# A Nanobody Against a LytTR-Type Domain

The surface this nanobody covers is made largely of loops, together with a short stretch of strand and a few helical residues. It belongs to an HTH LytTR-type domain-containing protein from Bacteroidota.

Target sequence: MNTIQLVGHPEPVLINSIVWLEGEANYTRVHYLAGPFAIVTQPLHWFEQNIDFIRVHRSAIINPMYVQEFGQKRGRSGWIRLINGKVIPVSRTRLEQTETRLVQVNSHLQLDNNL

Starting binder: EVQLVESGGGLVQPGRSLTLSCAASGFTVSDELMGWYRQAPGKQRELVAAIIETETTYADSVKGRFTISRDNAKNSIYLQMNSLRPEDTALYYCAKLTHGLTPRGFPGAYLYWGQGTQVTVSS

Predicted starting complex, target first:
């Protein structure tokens, strides 16, 4: 099942309708592929444990399916660009894991698309 | 070879309806994230509607008026546009999410586009 139950939502949400998650204190803005973001009381660390996305920053988790580009800006920090044009910072300490995970995910997605 | 061919655009009066079609070849539409984007003059291209597995999602500006659908036997997706408004005037593109090397050589996700079909809503 590719859905997740969010607090305050009457029905499960399709995981891949979510592009990225933005943390604000103990709640999260859920940014969808289309339409406005939702606000939920589940914090980012709950999402880290419940969906297979990538935490790239203390305040950001991204769906790797929608990462268009990954790079480094001015020294040791990095960034990602999502297919919706949003640019998200990648914390210095998360760069290696983020790169490794993105390569793994793209390989699996490319194989599935070709099979 | 992947191809997306949009059709069904035209000039219509406000309040009328149009159906856009996107015929796909080189892949199976039911296996993919497919969507409709539009670009109005002087504006950035925006997602209008997408179909993801069995679920659909829409931009707020078109909810309740537009419906995306898929016909697996014809390997096509459609956009039913009702209650059209002048602000819906745009070039409408069918799109497919693709993973691999982008045209710039970076591995990642990108959207493969059709040529687009023009929708003009005016008196």
């Amino acid at each position: 099942m590719n859905t997740i139950q969010l607090v305050g939502h009457p029905e499960p949400v399709l995981i891949n309708s979510i592009v990225w998650l933005e943390g604000e204190a103990n709640y999260t803005r859920v940014h969808y592929l289309a339409g406005p973001f939702a606000i939920v009381t589940q914090p980012l660390h709950w999402f880290e444990q419940n969906i297979d996305f990538i935490r790239v920053h203390r305040s950001a988790i991204i769906n790797p399916m929608y990462v268009q580009e990954f790079g480094q800006k001015r020294g040791r920090s990095g960034w990602i660009r999502l297919i919706n044009g949003k640019v998200i910072p990648v914390s210095r300490t998360r760069l290696e894991q983020t790169e490794t995970r993105l390569v793994q995910v793209n390989s699996h997605l490319q194989l599935d698309n070709n099979l | 070879e992947v191809q997306l061919v949009e059709s069904g655009g035209g000039l219509v009066q406000p309040g009328r309806s149009l159906t856009l079609s996107c015929a796909a070849s080189g892949f199976t539409v039911s296996d993919e994230l497919m969507g409709w984007y539009r670009q109005a003059p002087g504006k950035q291209r925006e997602l209008v509607a997408a179909i993801i597995e069995t679920e659909t999602t829409y931009a707020d500006s078109v909810k309740g008026r537009f419906t995306i659908s898929r016909d697996n036997a014809k390997n096509s997706i459609y956009l039913q546009m009702n209650s059209l408004r002048p602000e819906d005037t745009a070039l409408y593109y069918c799109a497919k999410l693709t993973h691999g090397l982008t045209p710039r050589g970076f591995p990642g996700a990108y959207l493969y586009w059709g040529q687009g079909t023009q929708v003009t809503v005016s008196s």

Residues are numbered sequentially along each chain, not by an antibody scheme. All structures and binding outcomes here are predicted by computation, and none has been measured.

At the start, the binder's CDR2 and nearby framework lie against target L14, N16, S17, L33, A34 and P36. CDR3 covers target M65 through F70 and reaches target I83 and L109, while CDR1 sits between the two patches. Each step mutates the baseline, meaning the best design so far, and is compared with it.

## CDR3 and the target's M65 to F70 segment

Step 1 makes the mutation H99L. Binder H99 hydrogen bonds to the backbone of target M65 and rests against target L109. The predicted result is a large loss of binding relative to the baseline. The variant cannot be placed on the target with confidence. Leucine's side chain forms no hydrogen bonds, which suggests that nonpolar bulk cannot replace the histidine ring.

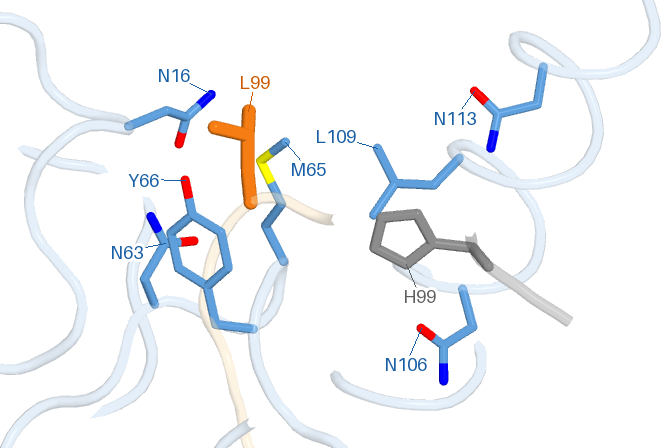
H99L laid onto the earlier pose, with the old side chain gray, the new one orange, and target residues including M65 and L109 blue. In every panel, a dashed line is a polar contact in that particular model; the description keeps to bonds found in a majority of the models.

Step 2, F106H, alters a ring that lies across target Q68, E69 and F70. The mutation is likely detrimental to binding. The histidine only grazes target F70 and E99, so a smaller, more polar ring seems to cover this strand poorly.

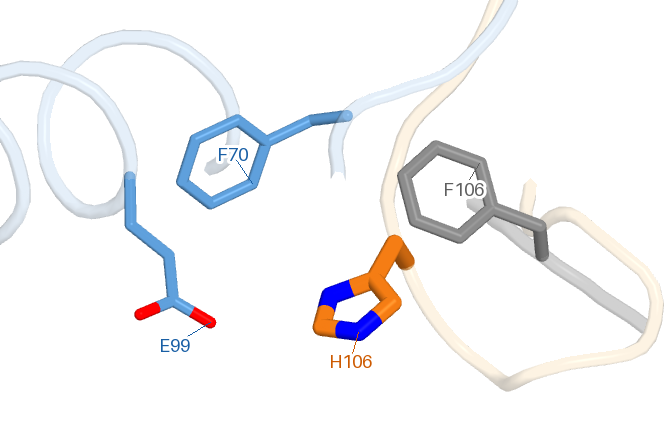
F106H near target F70 and E99, with the old binder laid onto the new pose.

Step 3 pairs R104T with G108A. Binder R104 has no stable target contact, and G108 only brushes target V67, Q68 and N106. The pair is expected to raise affinity, and it enters the baseline. T104 also lacks a stable partner, and A108 lightly touches target V67 and Q68, so the contacts do not explain the gain. Replacing glycine may stiffen the loop, but neither mutation can be credited alone.

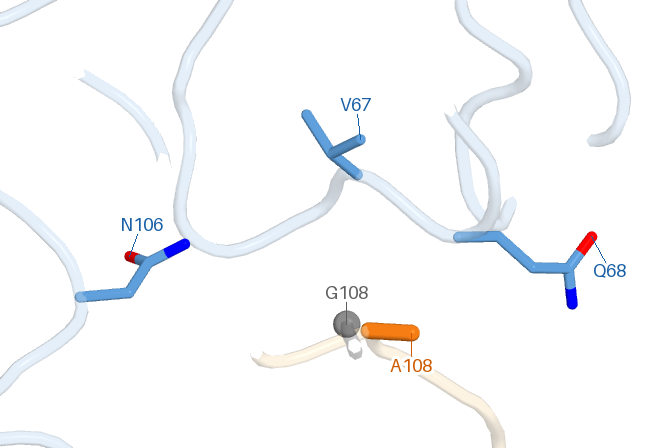
G108A beside target V67, Q68 and N106.

Step 4 combines I52L and H99W. Binder I52, in CDR2, lies against target L14 and N16. H99 meets target M65 and L109 as before and, in this baseline, shares a backbone hydrogen bond with target D112. The two mutations greatly weaken predicted binding. No reliable pose emerges. Tryptophan may be too large for the histidine's site, although the leucine could also contribute.

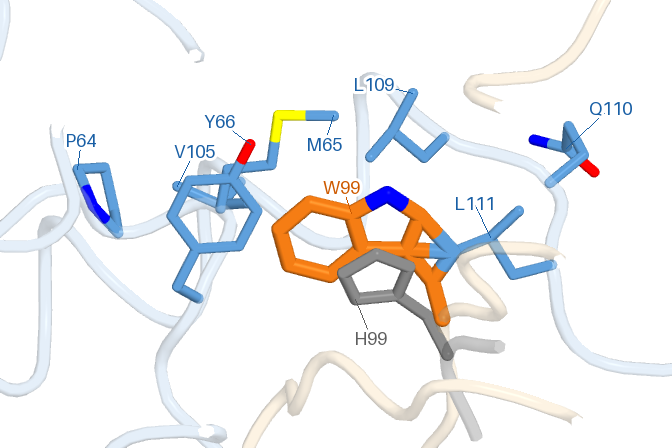
H99W among target M65, Y66, V105 and L109.

## CDR1 and CDR2 around the target's Y32 to P36 loop

Step 5 makes L33I in CDR1, where the binder's leucine leans on target Y66. The computed outcome for binding is a gain, and the mutation is carried forward. The isoleucine touches both M65 and Y66 of the target, while binder D60 loses its contact with target P36. Branching closer to the backbone may fit this nonpolar surface better.

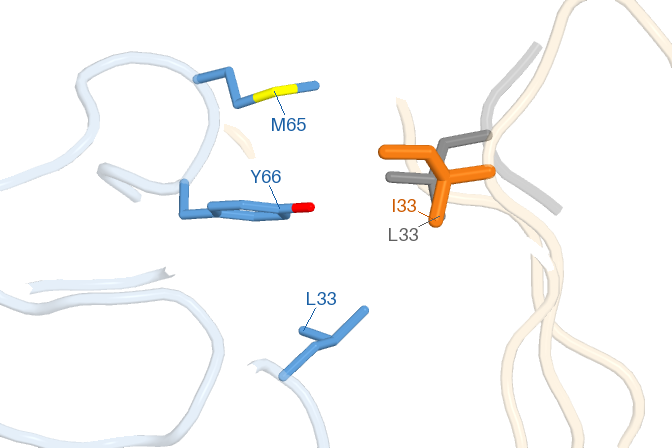
Binder mutation L33I with target L33, M65 and Y66.

Step 6 is T57Q in CDR2. The threonine touches target A34 and hydrogen bonds to its backbone. When binding is modelled, the variant gains over the baseline and replaces it. Q57 hydrogen bonds to the backbones of target S17, L33 and A34 and lies against target Y32 and A34. Binder E55 also acquires a hydrogen bond to target S17. Glutamine's longer reach, with an amide that both donates and accepts, probably lets it bridge two target segments.

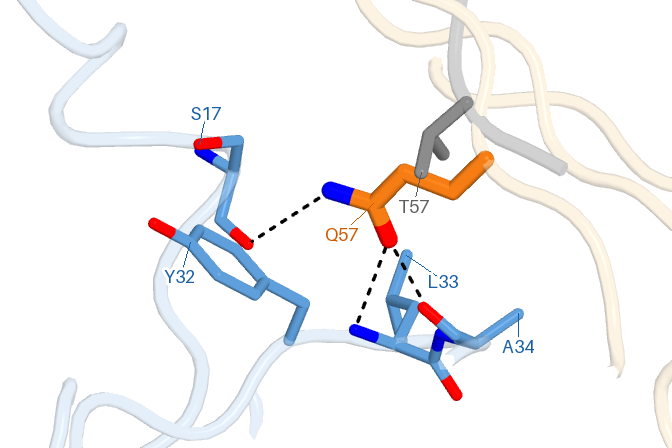
T57Q with target S17, Y32, L33 and A34.

## The target's C-terminal tail and the CDR2 patch

Step 7, L101M, changes a CDR3 residue that rests on target L111. The mutation is predicted to be neutral for binding, and the baseline stands. Methionine settles against target N106 instead, apparently trading one contact for another of similar worth.

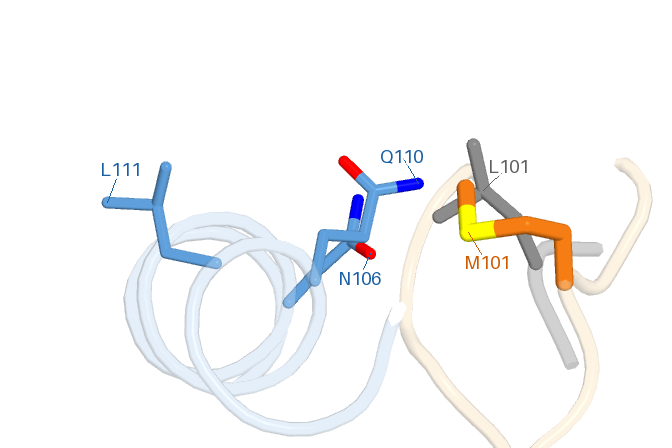
L101M near target N106, Q110 and L111.

Step 8 introduces Y110R in CDR3, where the tyrosine contacts target L115. The mutation is expected to leave affinity about the same and is not kept. Arginine only skims target I83, but binder T98 now meets target L115, which may offset the missing ring.

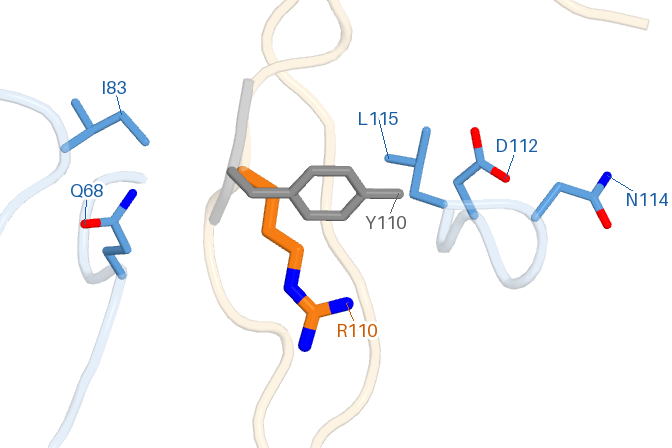
Y110R with target Q68, I83 and L115.

Step 9 joins I52H to H99L. Binder I52 now sits against target N16 and L33, and H99 still engages target M65, L109 and D112. The pair sharply weakens predicted binding. No trustworthy complex is obtained. H99L alone causes a large loss in step 1 and could account for this one, so the effect of I52H is unresolved.

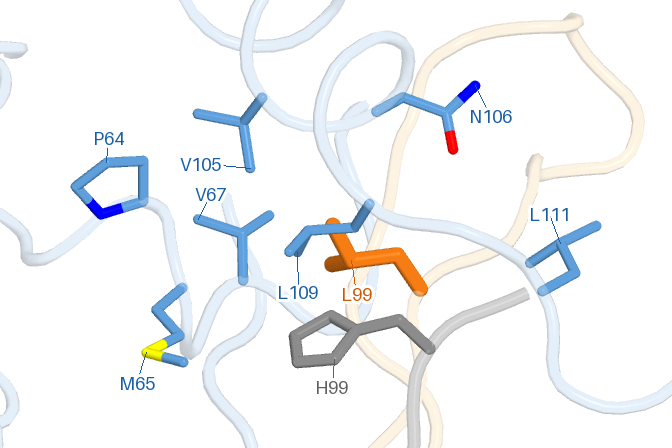
H99L among target M65, V67, N106 and L109.

Step 10, L101E, puts a negative charge in place of the leucine that contacts target L111. The predicted outcome for binding is a wash, and leucine stays. Glutamate makes only glancing contact with target Q110. The leucine's packing therefore seems to contribute little, and the charge can probably remain in water.

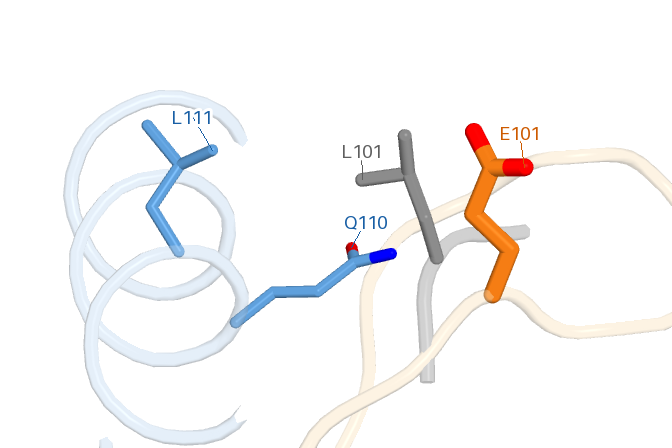
L101E beside target Q110 and L111.

Step 11 makes Y58L in CDR2 and G100L in CDR3. Binder Y58 shares a backbone hydrogen bond with target G35, and G100 brushes target L111, D112 and L115. Modelled binding is on a par with the baseline, which is retained. L58 keeps the bond, as suits an interaction made by the main chain, and L100 finds no lasting partner. Elsewhere, binder I33 picks up contact with target M65, and binder A50 with target L33, without evident benefit.

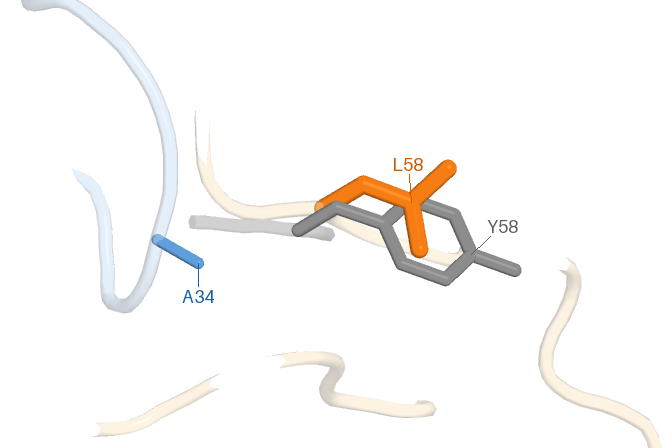
Y58L next to target A34.

## CDR3 along the target's V67 and the adjoining strand

Step 12 introduces two serines, G105S and A109S. Binder G105 grazes target V103, while A109 lies against target Y66 and pairs its backbone with that of target V67. The combination is predicted to be strongly detrimental to binding. S105 has no stable contact. S109 keeps the backbone bond and adds a hydrogen bond to the backbone of target M65, but loses the packing against target Y66. Binder L101 gains contact with target Q110. Burying a hydroxyl may be costly, or the loop may need glycine's flexibility; this step cannot separate the two.

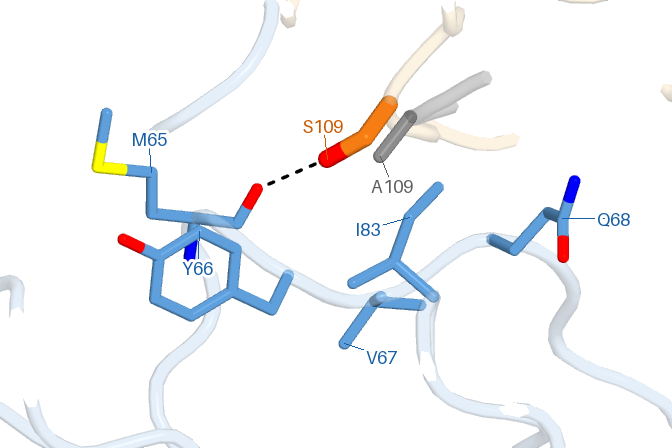
A109S with target M65, Y66, V67 and I83.

Step 13 changes the same alanine alone, with A109Y placing a large ring beside target Y66 and V67. The mutation is expected to lower affinity severely. The backbone bond survives, but tyrosine lies on target M65 in place of Y66. Binder H99 gives up its hydrogen bond to target M65 and engages target N106, while binder A108 presses on target Q68. The ring probably crowds the site enough to disturb the histidine.

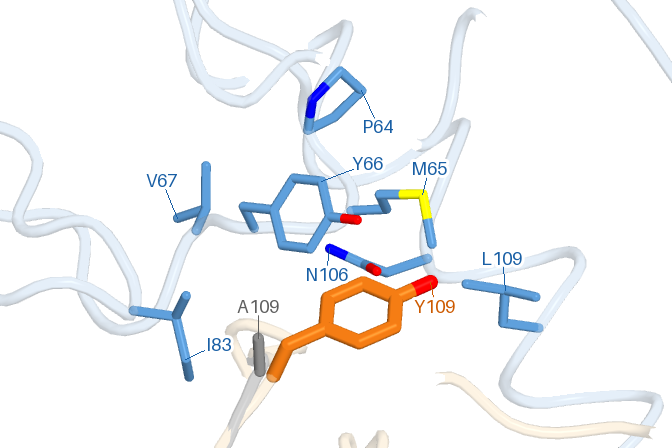
A109Y among target M65, Y66, V67 and N106.

Step 14, A109V, adds just two methyl groups to the alanine that contacts target Y66 and V67. This weakens predicted binding, though less than tyrosine does. Valine keeps the backbone bond and meets target V67 and I83 instead of Y66. Even a modest nonpolar enlargement appears to fit poorly.

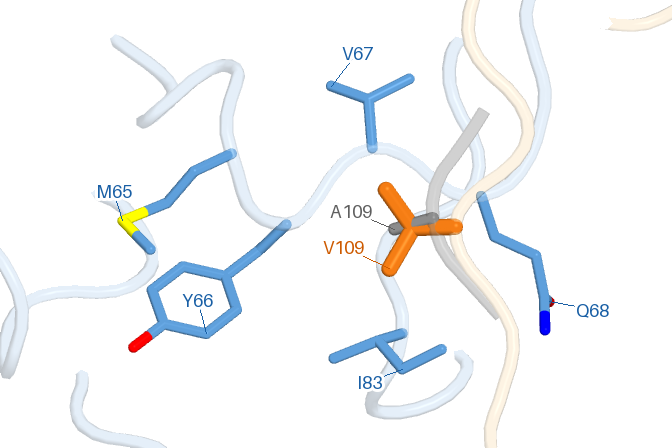
A109V with target Y66, V67 and I83.

Step 15 is F106Y. In this baseline the phenylalanine nestles among target V67, E69, F70 and L102. The computed outcome for binding is a draw, so phenylalanine remains. Tyrosine contacts target E69, F70, L102 and V103 and hydrogen bonds to the backbone of F70. Taken with F106H, this suggests that the six-membered ring is what matters. The new bond may only repay the cost of removing water from the hydroxyl.

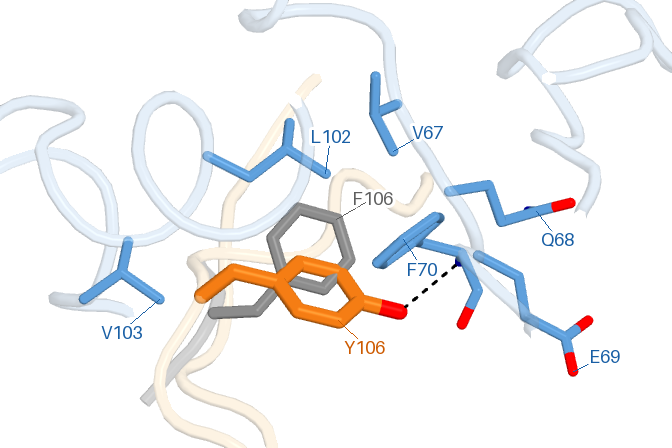
F106Y with target E69, F70, L102 and V103.

## Across the CDR2 and CDR3 contacts

Step 16 removes two negative charges from CDR2 through E53H and E55V. Binder E53 touches target L14 and hydrogen bonds to target N16, and E55 hydrogen bonds to target S17. Predicted binding is level with the baseline, and the pair is set aside. H53 rests on target M1, V55 on target L14, and binder I33 on target M65. The lost bonds may be worth little, or the new packing may compensate.

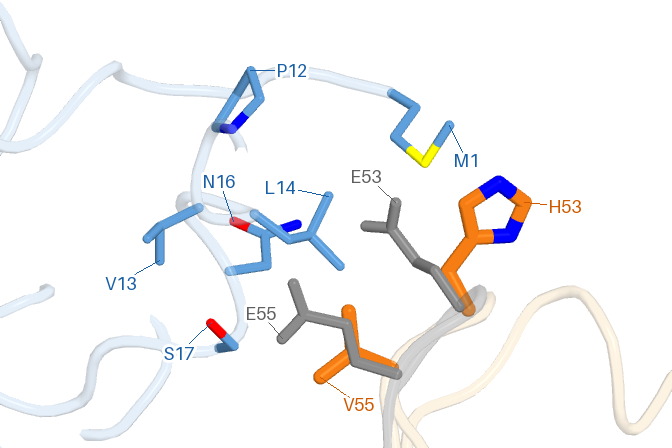
E53H and E55V near target M1, L14, N16 and S17.

Step 17, L101P, replaces the leucine on target L111 with a residue that restricts the backbone. The mutation is likely neutral for binding and is not adopted. Proline only brushes target L111, D112 and N113, again implying that close packing here is dispensable.

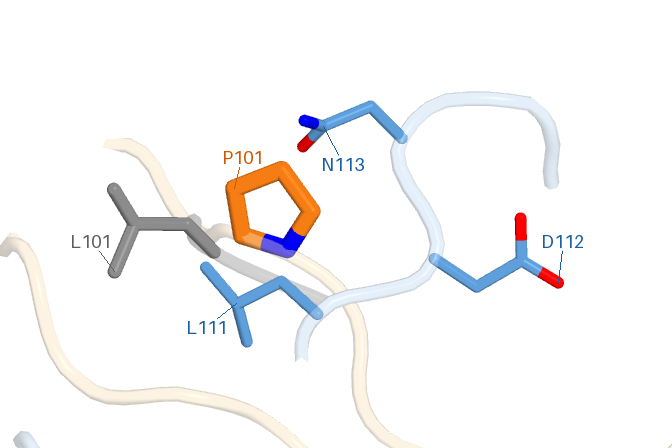
L101P beside target L111, D112 and N113.

Step 18 combines Q57N and A109P. Binder Q57 bonds to the backbones of target S17, L33 and A34, while A109 touches target Y66 and pairs with target V67. The mutations are expected to lower affinity greatly, and the baseline is unchanged. The variant has no dependable pose. Asparagine may be too short to bridge as glutamine does, and proline has no backbone amide hydrogen to donate, so either or both could be responsible.

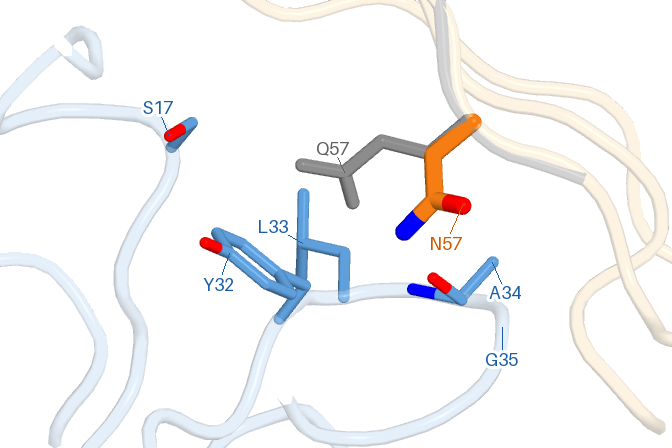
Q57N laid onto the earlier pose, with target S17, Y32, L33, A34 and G35.

## What the target's surface asks of a binder

The best design of the series is the baseline set at step 6. It carries L33I, T57Q, R104T and G108A, ranks far above the start in predicted binding, and has a confidently modelled interface.

Final binder: EVQLVESGGGLVQPGRSLTLSCAASGFTVSDEIMGWYRQAPGKQRELVAAIIETETQYADSVKGRFTISRDNAKNSIYLQMNSLRPEDTALYYCAKLTHGLTPTGFPAAYLYWGQGTQVTVSS

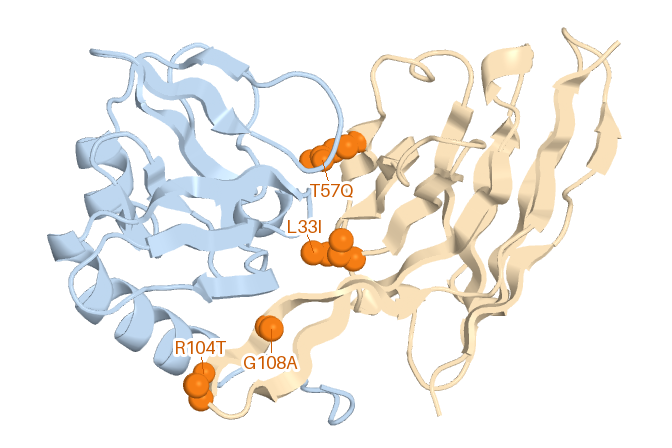
The whole final complex, with the target pale blue, the binder pale orange, and side chains that differ from the start as orange spheres.

The predictions favor a CDR3 that fits closely along target M65 to F70. That means histidine at binder position 99 to bond with the backbone of target M65, phenylalanine or tyrosine at 106 to cover the strand, and alanine at 109, where the two backbones pair. Threonine at 104 and alanine at 108 are favored as a pair, for reasons the contacts leave open. Outside CDR3, the models prefer isoleucine at binder position 33 against target Y66, and glutamine at 57 to reach the backbones of target S17, L33 and A34.

Binder position 101 accepts varied chemistry, and the mutations tried at 53, 55, 58, 100 and 110 make little predicted difference. The choices to avoid are leucine at 99, histidine at 106, and bulkier side chains such as valine or tyrosine at 109. Tryptophan at 99 and serine or proline at 109 are also suspect, although each appears only alongside a second mutation.